Reviewing an antibody Fv against a Vibrio tail fiber assembly protein

The site on this Vibrio tail fiber assembly protein poses a problem of mixed chemistry. Its largely helical surface places acidic and basic side chains among aliphatic and aromatic ones, so a binder has to cover nonpolar patches while accommodating the charges beside them. All structures and outcomes here come from computational prediction, and none has been measured.

Target sequence: MKNVDVETPEAQIIHEQVYFGHGEKQITLIWNGISDKPDPEGDWIEMHGPKPIMGRYYADQDGTWKPLSQENYELEILQVDEVRRNAYFQFVSPLIEEAKIKRDLIKTPEAIAEAEELDRQTLAARLKIQQEHPWPKLPDSA

Starting Fv: VH: EVQLQQSGAELVKPGASVKISCKASGYHVLPSPINWVKQSRGKSLEWIGYIRFIRGETNYNQRFKGKATLTVDKSSSTAYIQLNSLTSEDSAVYYCARQTDKYTGYLDYWGQGTSVTVSS VL: DIVMTQTTSSLSASLGDRVTISCRASQDISILLNWYQQKPDGTVKLLLYYAKILQSGVPSRFSGSGSGTDYSLTISNLEPEDIATYYCQQSDSTPFTFGGGTKLEIK

A model of the two together, with the target as the first chain:
Amino acid sequence: MKNVDVETPEAQIIHEQVYFGHGEKQITLIWNGISDKPDPEGDWIEMHGPKPIMGRYYADQDGTWKPLSQENYELEILQVDEVRRNAYFQFVSPLIEEAKIKRDLIKTPEAIAEAEELDRQTLAARLKIQQEHPWPKLPDSA
Amino acid sequence: EVQLQQSGAELVKPGASVKISCKASGYHVLPSPINWVKQSRGKSLEWIGYIRFIRGETNYNQRFKGKATLTVDKSSSTAYIQLNSLTSEDSAVYYCARQTDKYTGYLDYWGQGTSVTVSS
Amino acid sequence: DIVMTQTTSSLSASLGDRVTISCRASQDISILLNWYQQKPDGTVKLLLYYAKILQSGVPSRFSGSGSGTDYSLTISNLEPEDIATYYCQQSDSTPFTFGGGTKLEIK
């Protein structure tokens, strides 16, 4: 006998997943609809859906997940850090190394001139990395 | 406007500890390191280290490990340096200074300095 | 540690002069050289970063040059407010290190 919520061939009996959030502990609970319902006096809130997988969220009394704006801002800063770090290693460090070889080991007038051009390129690359990977905007305090 | 406001002058005895504050305002404090710099009377500037607000990430000059401890309070945007086991060689002006990014290394805004005098 | 050397510890000049302050690093620092001004009251401010980029609000009579190990700060058309001590600092590697300073006096 088919469940009213499903159709053949997609049909099987699926117990609706009910999501709960804890207002203070910032943890989630998935209830199967069959076992004892979570105790509402334990500060559990029935949510309209699952907690978003990216960032940090708290359970609001209206059943929606609201962003912890400060924690999401911090995560975005750490992501920008990693992108900037990788860009410096990829685009700046090789120019510095080549300039040092030409200036400090080869030392011909031609090599020194090339090193000065590489210094200019190094500066341009550093400024470009900062422009292309700005820090995130400050979060709203609401 | 970017401001770094340091706590006032300290007169302390040898062997004591002191904690200097640096309150930051007017910019996004979390990504930017706060550096601490020592200047003994008649001498050059000496880099102590930096700390970031975001996770308390530190980088210390080896010469100051064990002498200085850097901490931050994110909620008040305040950085601290604690100096332990003070001797007369610790008498100096201590500056905090902002570094815009941990990869840039230049210090674009400075606090007013805090004088520490260690005397018997 | 990278040693930063400012061989001139003190320098006297007249209003309107052009002066040059030298700074040498113990190893190649790839233009990662910054200049600071410390006024007599202890106030410190950044003048130039990356050897030659002027910090916002700094007069254009300040300029920087150099590469590798040898750098200089040039102040043209000296004014009374330029009485200060000038420090170079490398930011190529930690620990960051400062030169010994050059005290500029107007005679």

Binder residues carry H: for the heavy chain or L: for the light chain, and target residues have no prefix. Numbering is sequential along each chain.

The first design makes H:Y27D in CDR-H1, replacing a tyrosine with no persistent hold on the target. Predicted binding moves upward, and the substitution is kept. The aspartate makes no lasting contact either, but neighboring H:H28 leaves Y73 and L138 for W135. The benefit may be indirect, through the way the loop sits.

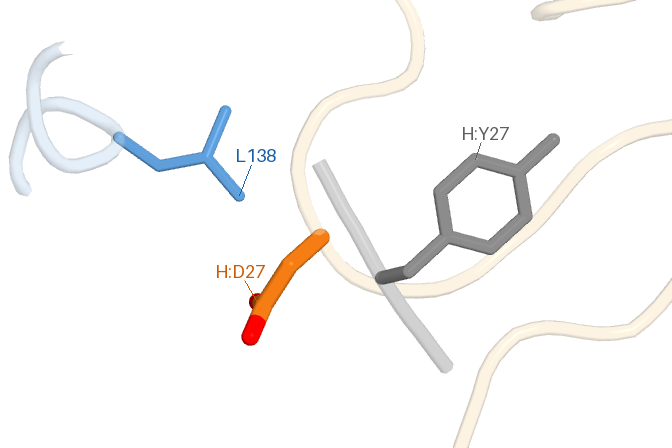
H:Y27D near L138, with the old side chain in gray, the new one in orange and the target in blue. In every panel, a dashed line is a polar contact in that particular model; the text counts only contacts that most of the models share.

The next design pairs H:I54F with L:L32I. The original CDR-H2 isoleucine rests against E74, I77 and L78, and the CDR-L1 leucine against R126. Carrying both, the binder is predicted to bind less well than the best design so far, and the pair is dropped. The phenylalanine reaches the same residues, but H:L30 loses Y73 and I77, H:R55 loses L78, and L:I32 only grazes I96 and R126. The ring may crowd its neighbors, or the isoleucine may fit poorly against R126.

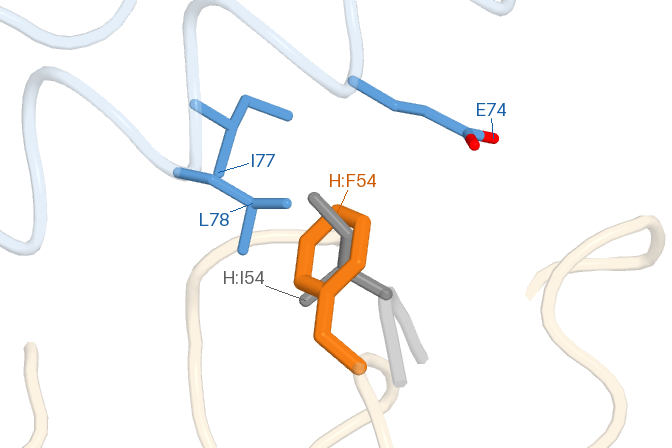
H:I54F beside E74, I77 and L78.

H:H28N, H:I54L and H:T100E come together. The histidine lies against W135, the isoleucine covers E74, I77 and L78, and the CDR-H3 threonine only brushes Q130 and W135. In silico, the combination should raise affinity, and all three are carried forward. H:N28 and H:L54 keep their predecessors' partners. H:E100 forms a salt bridge with R84 and hydrogen bonds with Q130 and W135, while H:D101 gains a hydrogen bond to Y88 and H:Y106 one to Q130. A longer, acidic side chain reaching these polar groups is a plausible cause, though its share is not isolated.

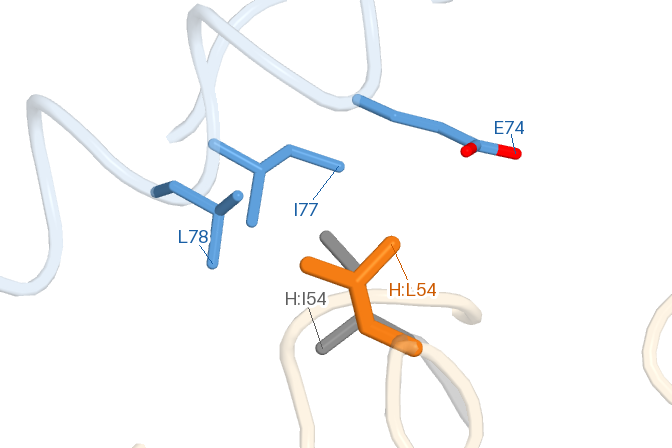
H:I54L beside E74, I77 and L78.

H:L30K replaces a CDR-H1 leucine that touches Y73, E74 and I77. Swap in the lysine and the binder is expected to bind much like the best design so far, which stays in place. Only the Y73 contact remains, and no salt bridge forms with E74. The leucine's wider coverage seems to add little.

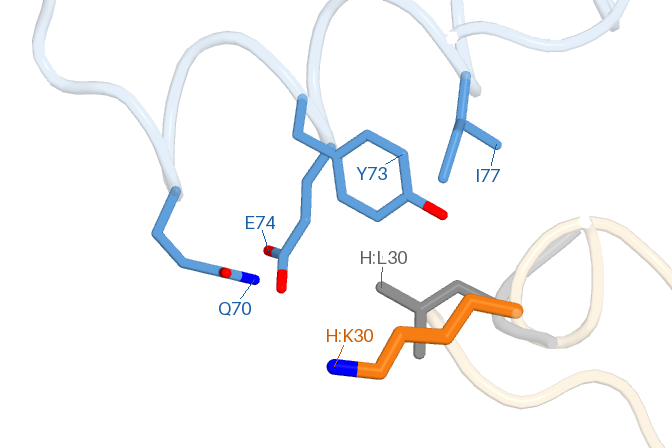
H:L30K with Q70, Y73, E74 and I77.

L:Y50Q removes a CDR-L2 ring that lies across L123, R126 and L127 and hydrogen bonds to Q130. Predicted binding moves in neither direction, and the tyrosine stays. The glutamine rests against R126 and hydrogen bonds to it, as does the backbone of H:T104. These polar contacts may offset the lost packing.

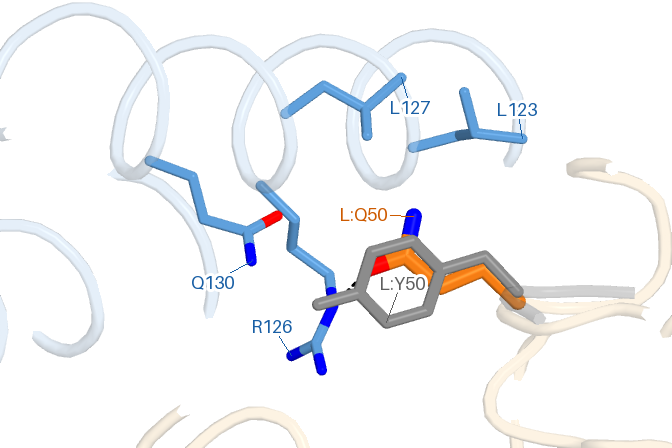
L:Y50Q with L123, R126, L127 and Q130.

Another design combines H:P31T and H:D101G. The proline sits against I77 and W135, while the aspartate pairs with R84, hydrogen bonds to Y88 and touches W135. With these substitutions, modelled binding is impaired, and neither is kept. The threonine retains the proline's partners, but the glycine only skims W135, and H:E100 loses its bond to Q130. Lost contacts could be responsible, as could looser loops, since removing proline and adding glycine both free the backbone.

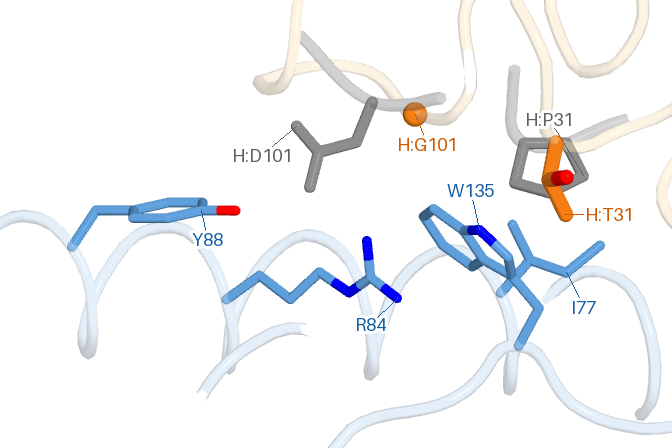
H:P31T and H:D101G with I77, R84, Y88 and W135.

H:R52N, H:Y103L and L:I53V are tried together. The arginine forms a salt bridge with D81, the tyrosine lies against R85 and Y88 with its backbone bonded to R126, and the isoleucine touches L123 and L127. By the prediction, the set should not alter affinity, and it is left aside. H:L103 and L:V53 preserve those contacts, whereas H:N52 disengages and H:D101 loses Y88 and sits near the like charge of D81. The D81 salt bridge appears dispensable, unless the other substitutions compensate.

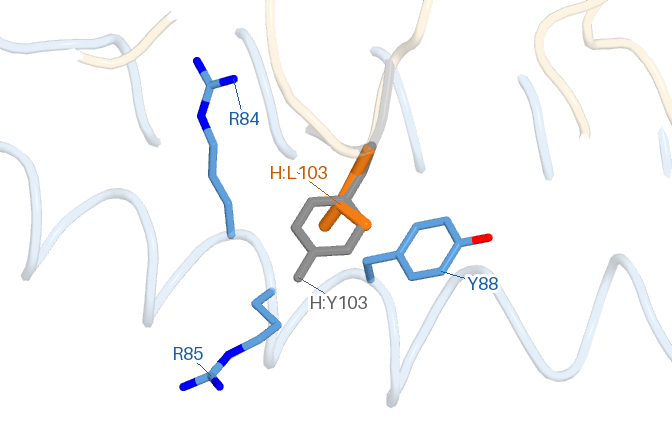
H:Y103L with R84, R85 and Y88.

H:D101S changes only the aspartate that engages R84, Y88 and W135. With serine swapped in, the binder is computed to bind about as well as before, so the aspartate remains. The serine keeps W135 but neither polar interaction, and H:E100 again loses Q130. H:E100 may suffice as a partner for R84. This suggests that the earlier decline owes more to glycine itself or to H:P31T than to the missing charge.

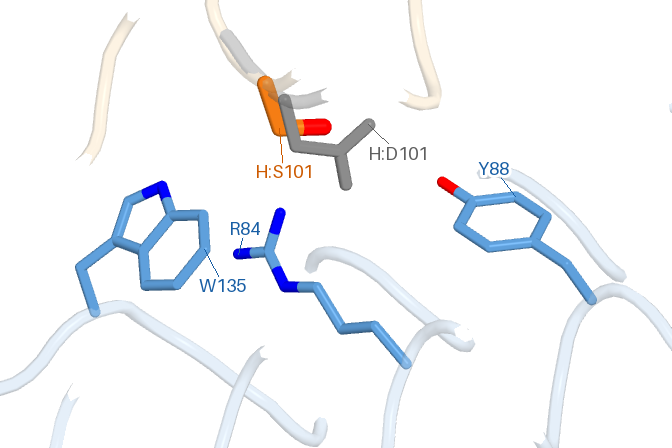
H:D101S with R84, Y88 and W135.

L:D92S removes a CDR-L3 aspartate that forms a salt bridge with K100. The predicted effect on binding is about nil, and the substitution is not adopted. The serine finds no regular partner, and the backbone bond from L:D28 to K100 also goes. Pairing with this lysine may gain little over leaving both charges in water.

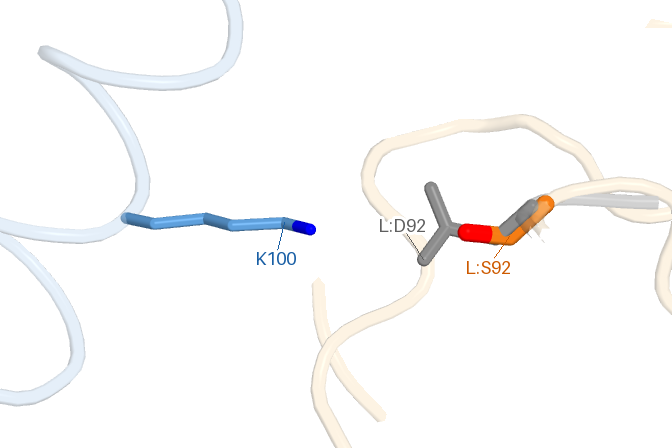
L:D92S near K100.

The next design makes H:L54I, L:K52V and L:I53V. The leucine covers E74, I77 and L78, the lysine touches L123, and the isoleucine touches L123 and L127. Carrying these, the binder is essentially unchanged in predicted binding, and the best design so far stands. H:I54 keeps the same partners, while both valines make only glancing contact. Close packing from these CDR-L2 positions seems unnecessary, and leucine shows no clear advantage over isoleucine at H:54.

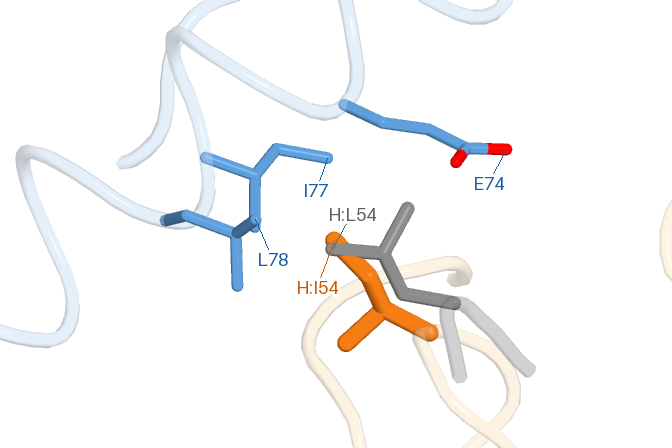
H:L54I beside E74, I77 and L78.

H:K102P is paired with L:L32D. The CDR-H3 lysine has no lasting target contact, and the leucine rests against R126. In silico, the pair should raise affinity, and both substitutions are kept. L:D32 forms a salt bridge with R126, H:P102 lightly touches D81 and W135, and H:Y103 now contacts and hydrogen bonds to D81. The aspartate complements the arginine's charge, while the proline may steady CDR-H3 and removes a positive charge from a loop facing arginines. Either or both could account for the gain.

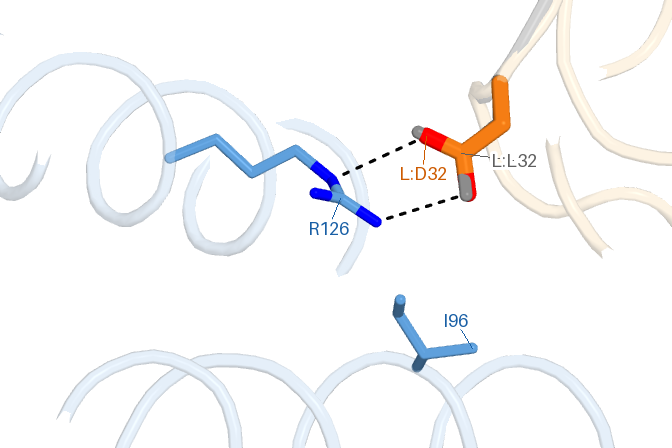
L:L32D with I96 and R126.

H:T104N and L:Y49F alter two residues at the margin of contact, a threonine just reaching Y88, R126 and Q130 and a framework tyrosine just reaching L127. Swap them in and expected binding stays about the same, so neither is retained. The asparagine lies against Y88 and hydrogen bonds to it and to R126, while the phenylalanine remains peripheral. The new bonds may merely replace bonds to water.

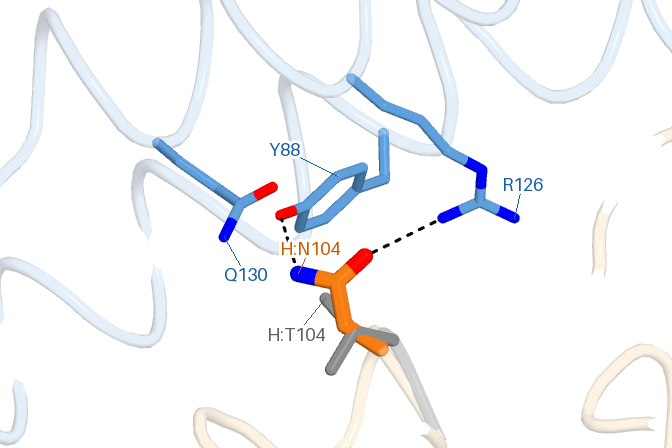
H:T104N with Y88, R126 and Q130.

H:T104V replaces the same lightly engaged threonine with a nonpolar residue of similar shape. Predicted binding shows no real shift, and threonine stays. The valine settles against Y88, but H:E100 and H:Y106 lose their bonds to Q130, and H:Y103 its backbone bond to R126. The position seems tolerant, and those bonds may contribute little.

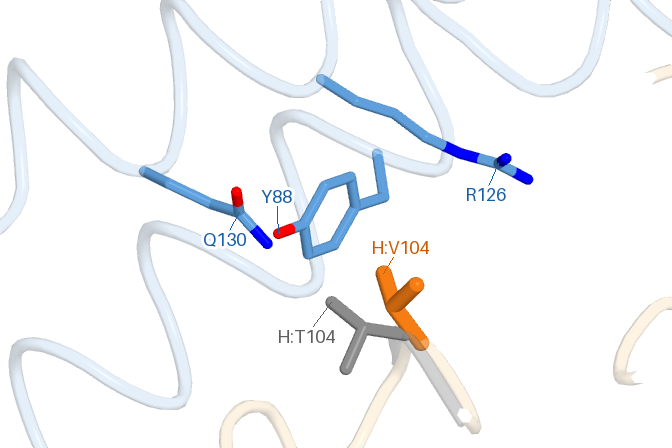
H:T104V with Y88, R126 and Q130.

H:E100T and L:D32L restore two starting residues. The glutamate engages R84, Q130 and W135, and the aspartate pairs with R126. With both reversions, the binder is predicted to be impaired in binding, so the acids stay. The threonine only brushes W135, and the leucine touches R126 without matching its charge. Neighboring contacts to Q130, T122 and D119 also disappear. At least one of the acids evidently matters, although this design cannot say which.

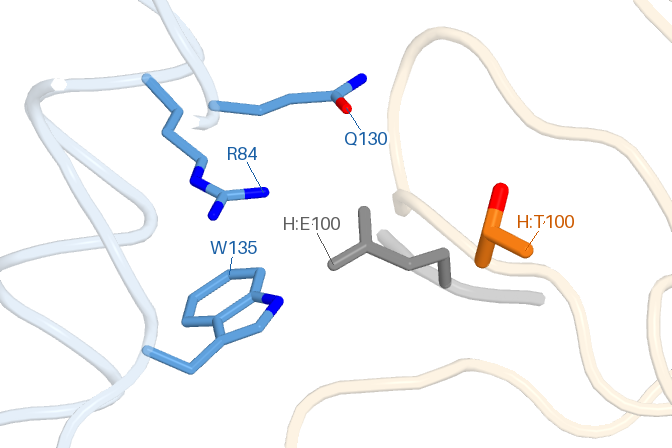
H:E100T with R84, Q130 and W135.

L:S30T and L:Y50W enlarge a serine touching I96 and the tyrosine that spans L123, R126, L127 and Q130. According to the prediction, they should leave affinity about where it is, and they are not carried forward. The threonine keeps I96. The tryptophan covers the same residues as the tyrosine without the Q130 hydrogen bond, and H:Y103 loses its backbone bond to R126. Extra bulk appears to fit but to add nothing overall.

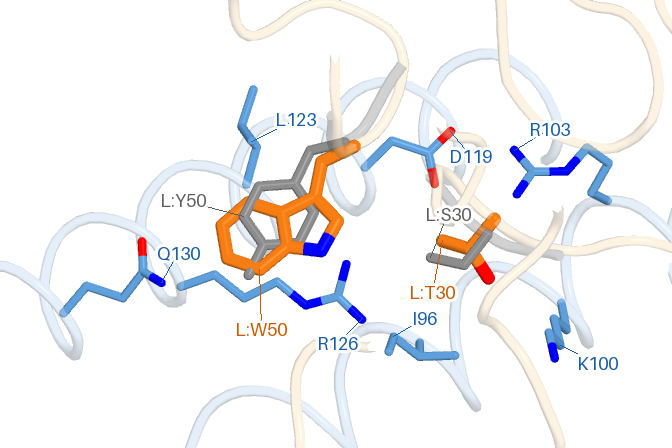
L:Y50W and L:S30T with I96, K100, R103, D119, L123, R126 and Q130.

The best design overall carries H:Y27D, H:H28N, H:I54L, H:T100E, H:K102P and L:L32D. It is predicted to bind far better than the starting Fv, and its interface is modelled with confidence.

Final Fv: VH: EVQLQQSGAELVKPGASVKISCKASGDNVLPSPINWVKQSRGKSLEWIGYIRFLRGETNYNQRFKGKATLTVDKSSSTAYIQLNSLTSEDSAVYYCARQEDPYTGYLDYWGQGTSVTVSS VL: DIVMTQTTSSLSASLGDRVTISCRASQDISIDLNWYQQKPDGTVKLLLYYAKILQSGVPSRFSGSGSGTDYSLTISNLEPEDIATYYCQQSDSTPFTFGGGTKLEIK

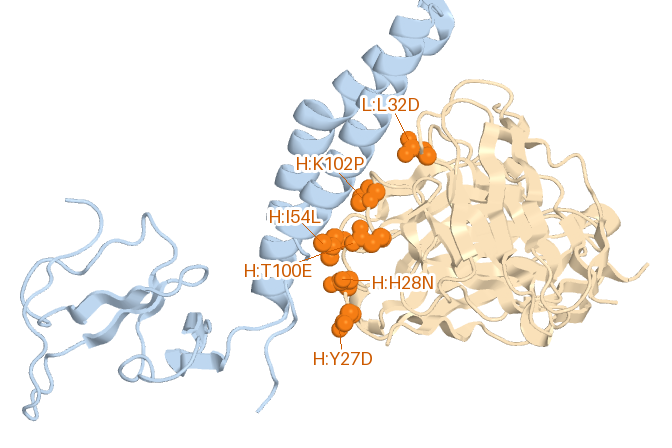
The whole final complex, with the target in pale blue, the binder in pale orange and side chains that differ from the start as orange spheres.

The predictions favor acidic partners for the target's arginines, with glutamate at H:100 reaching R84 and the adjacent W135, and aspartate at L:32 facing R126. These are supported jointly, since neither is tested alone. Aspartate at H:27 helps by itself without touching the target, and proline at H:102 belongs to a favorable pair. Around these positions, the favored pattern keeps leucine or isoleucine at H:54 over I77 and L78, proline at H:31 against I77 and W135, and tyrosine or leucine at H:103 against R85 and Y88.

The tested substitutions at H:30, H:104 and L:50 make little predicted difference, and the salt bridges from H:R52, H:D101 and L:D92 each appear expendable. The combinations to avoid are phenylalanine at H:54 with isoleucine at L:32, threonine at H:31 with glycine at H:101, and loss of the acids at H:100 and L:32 together.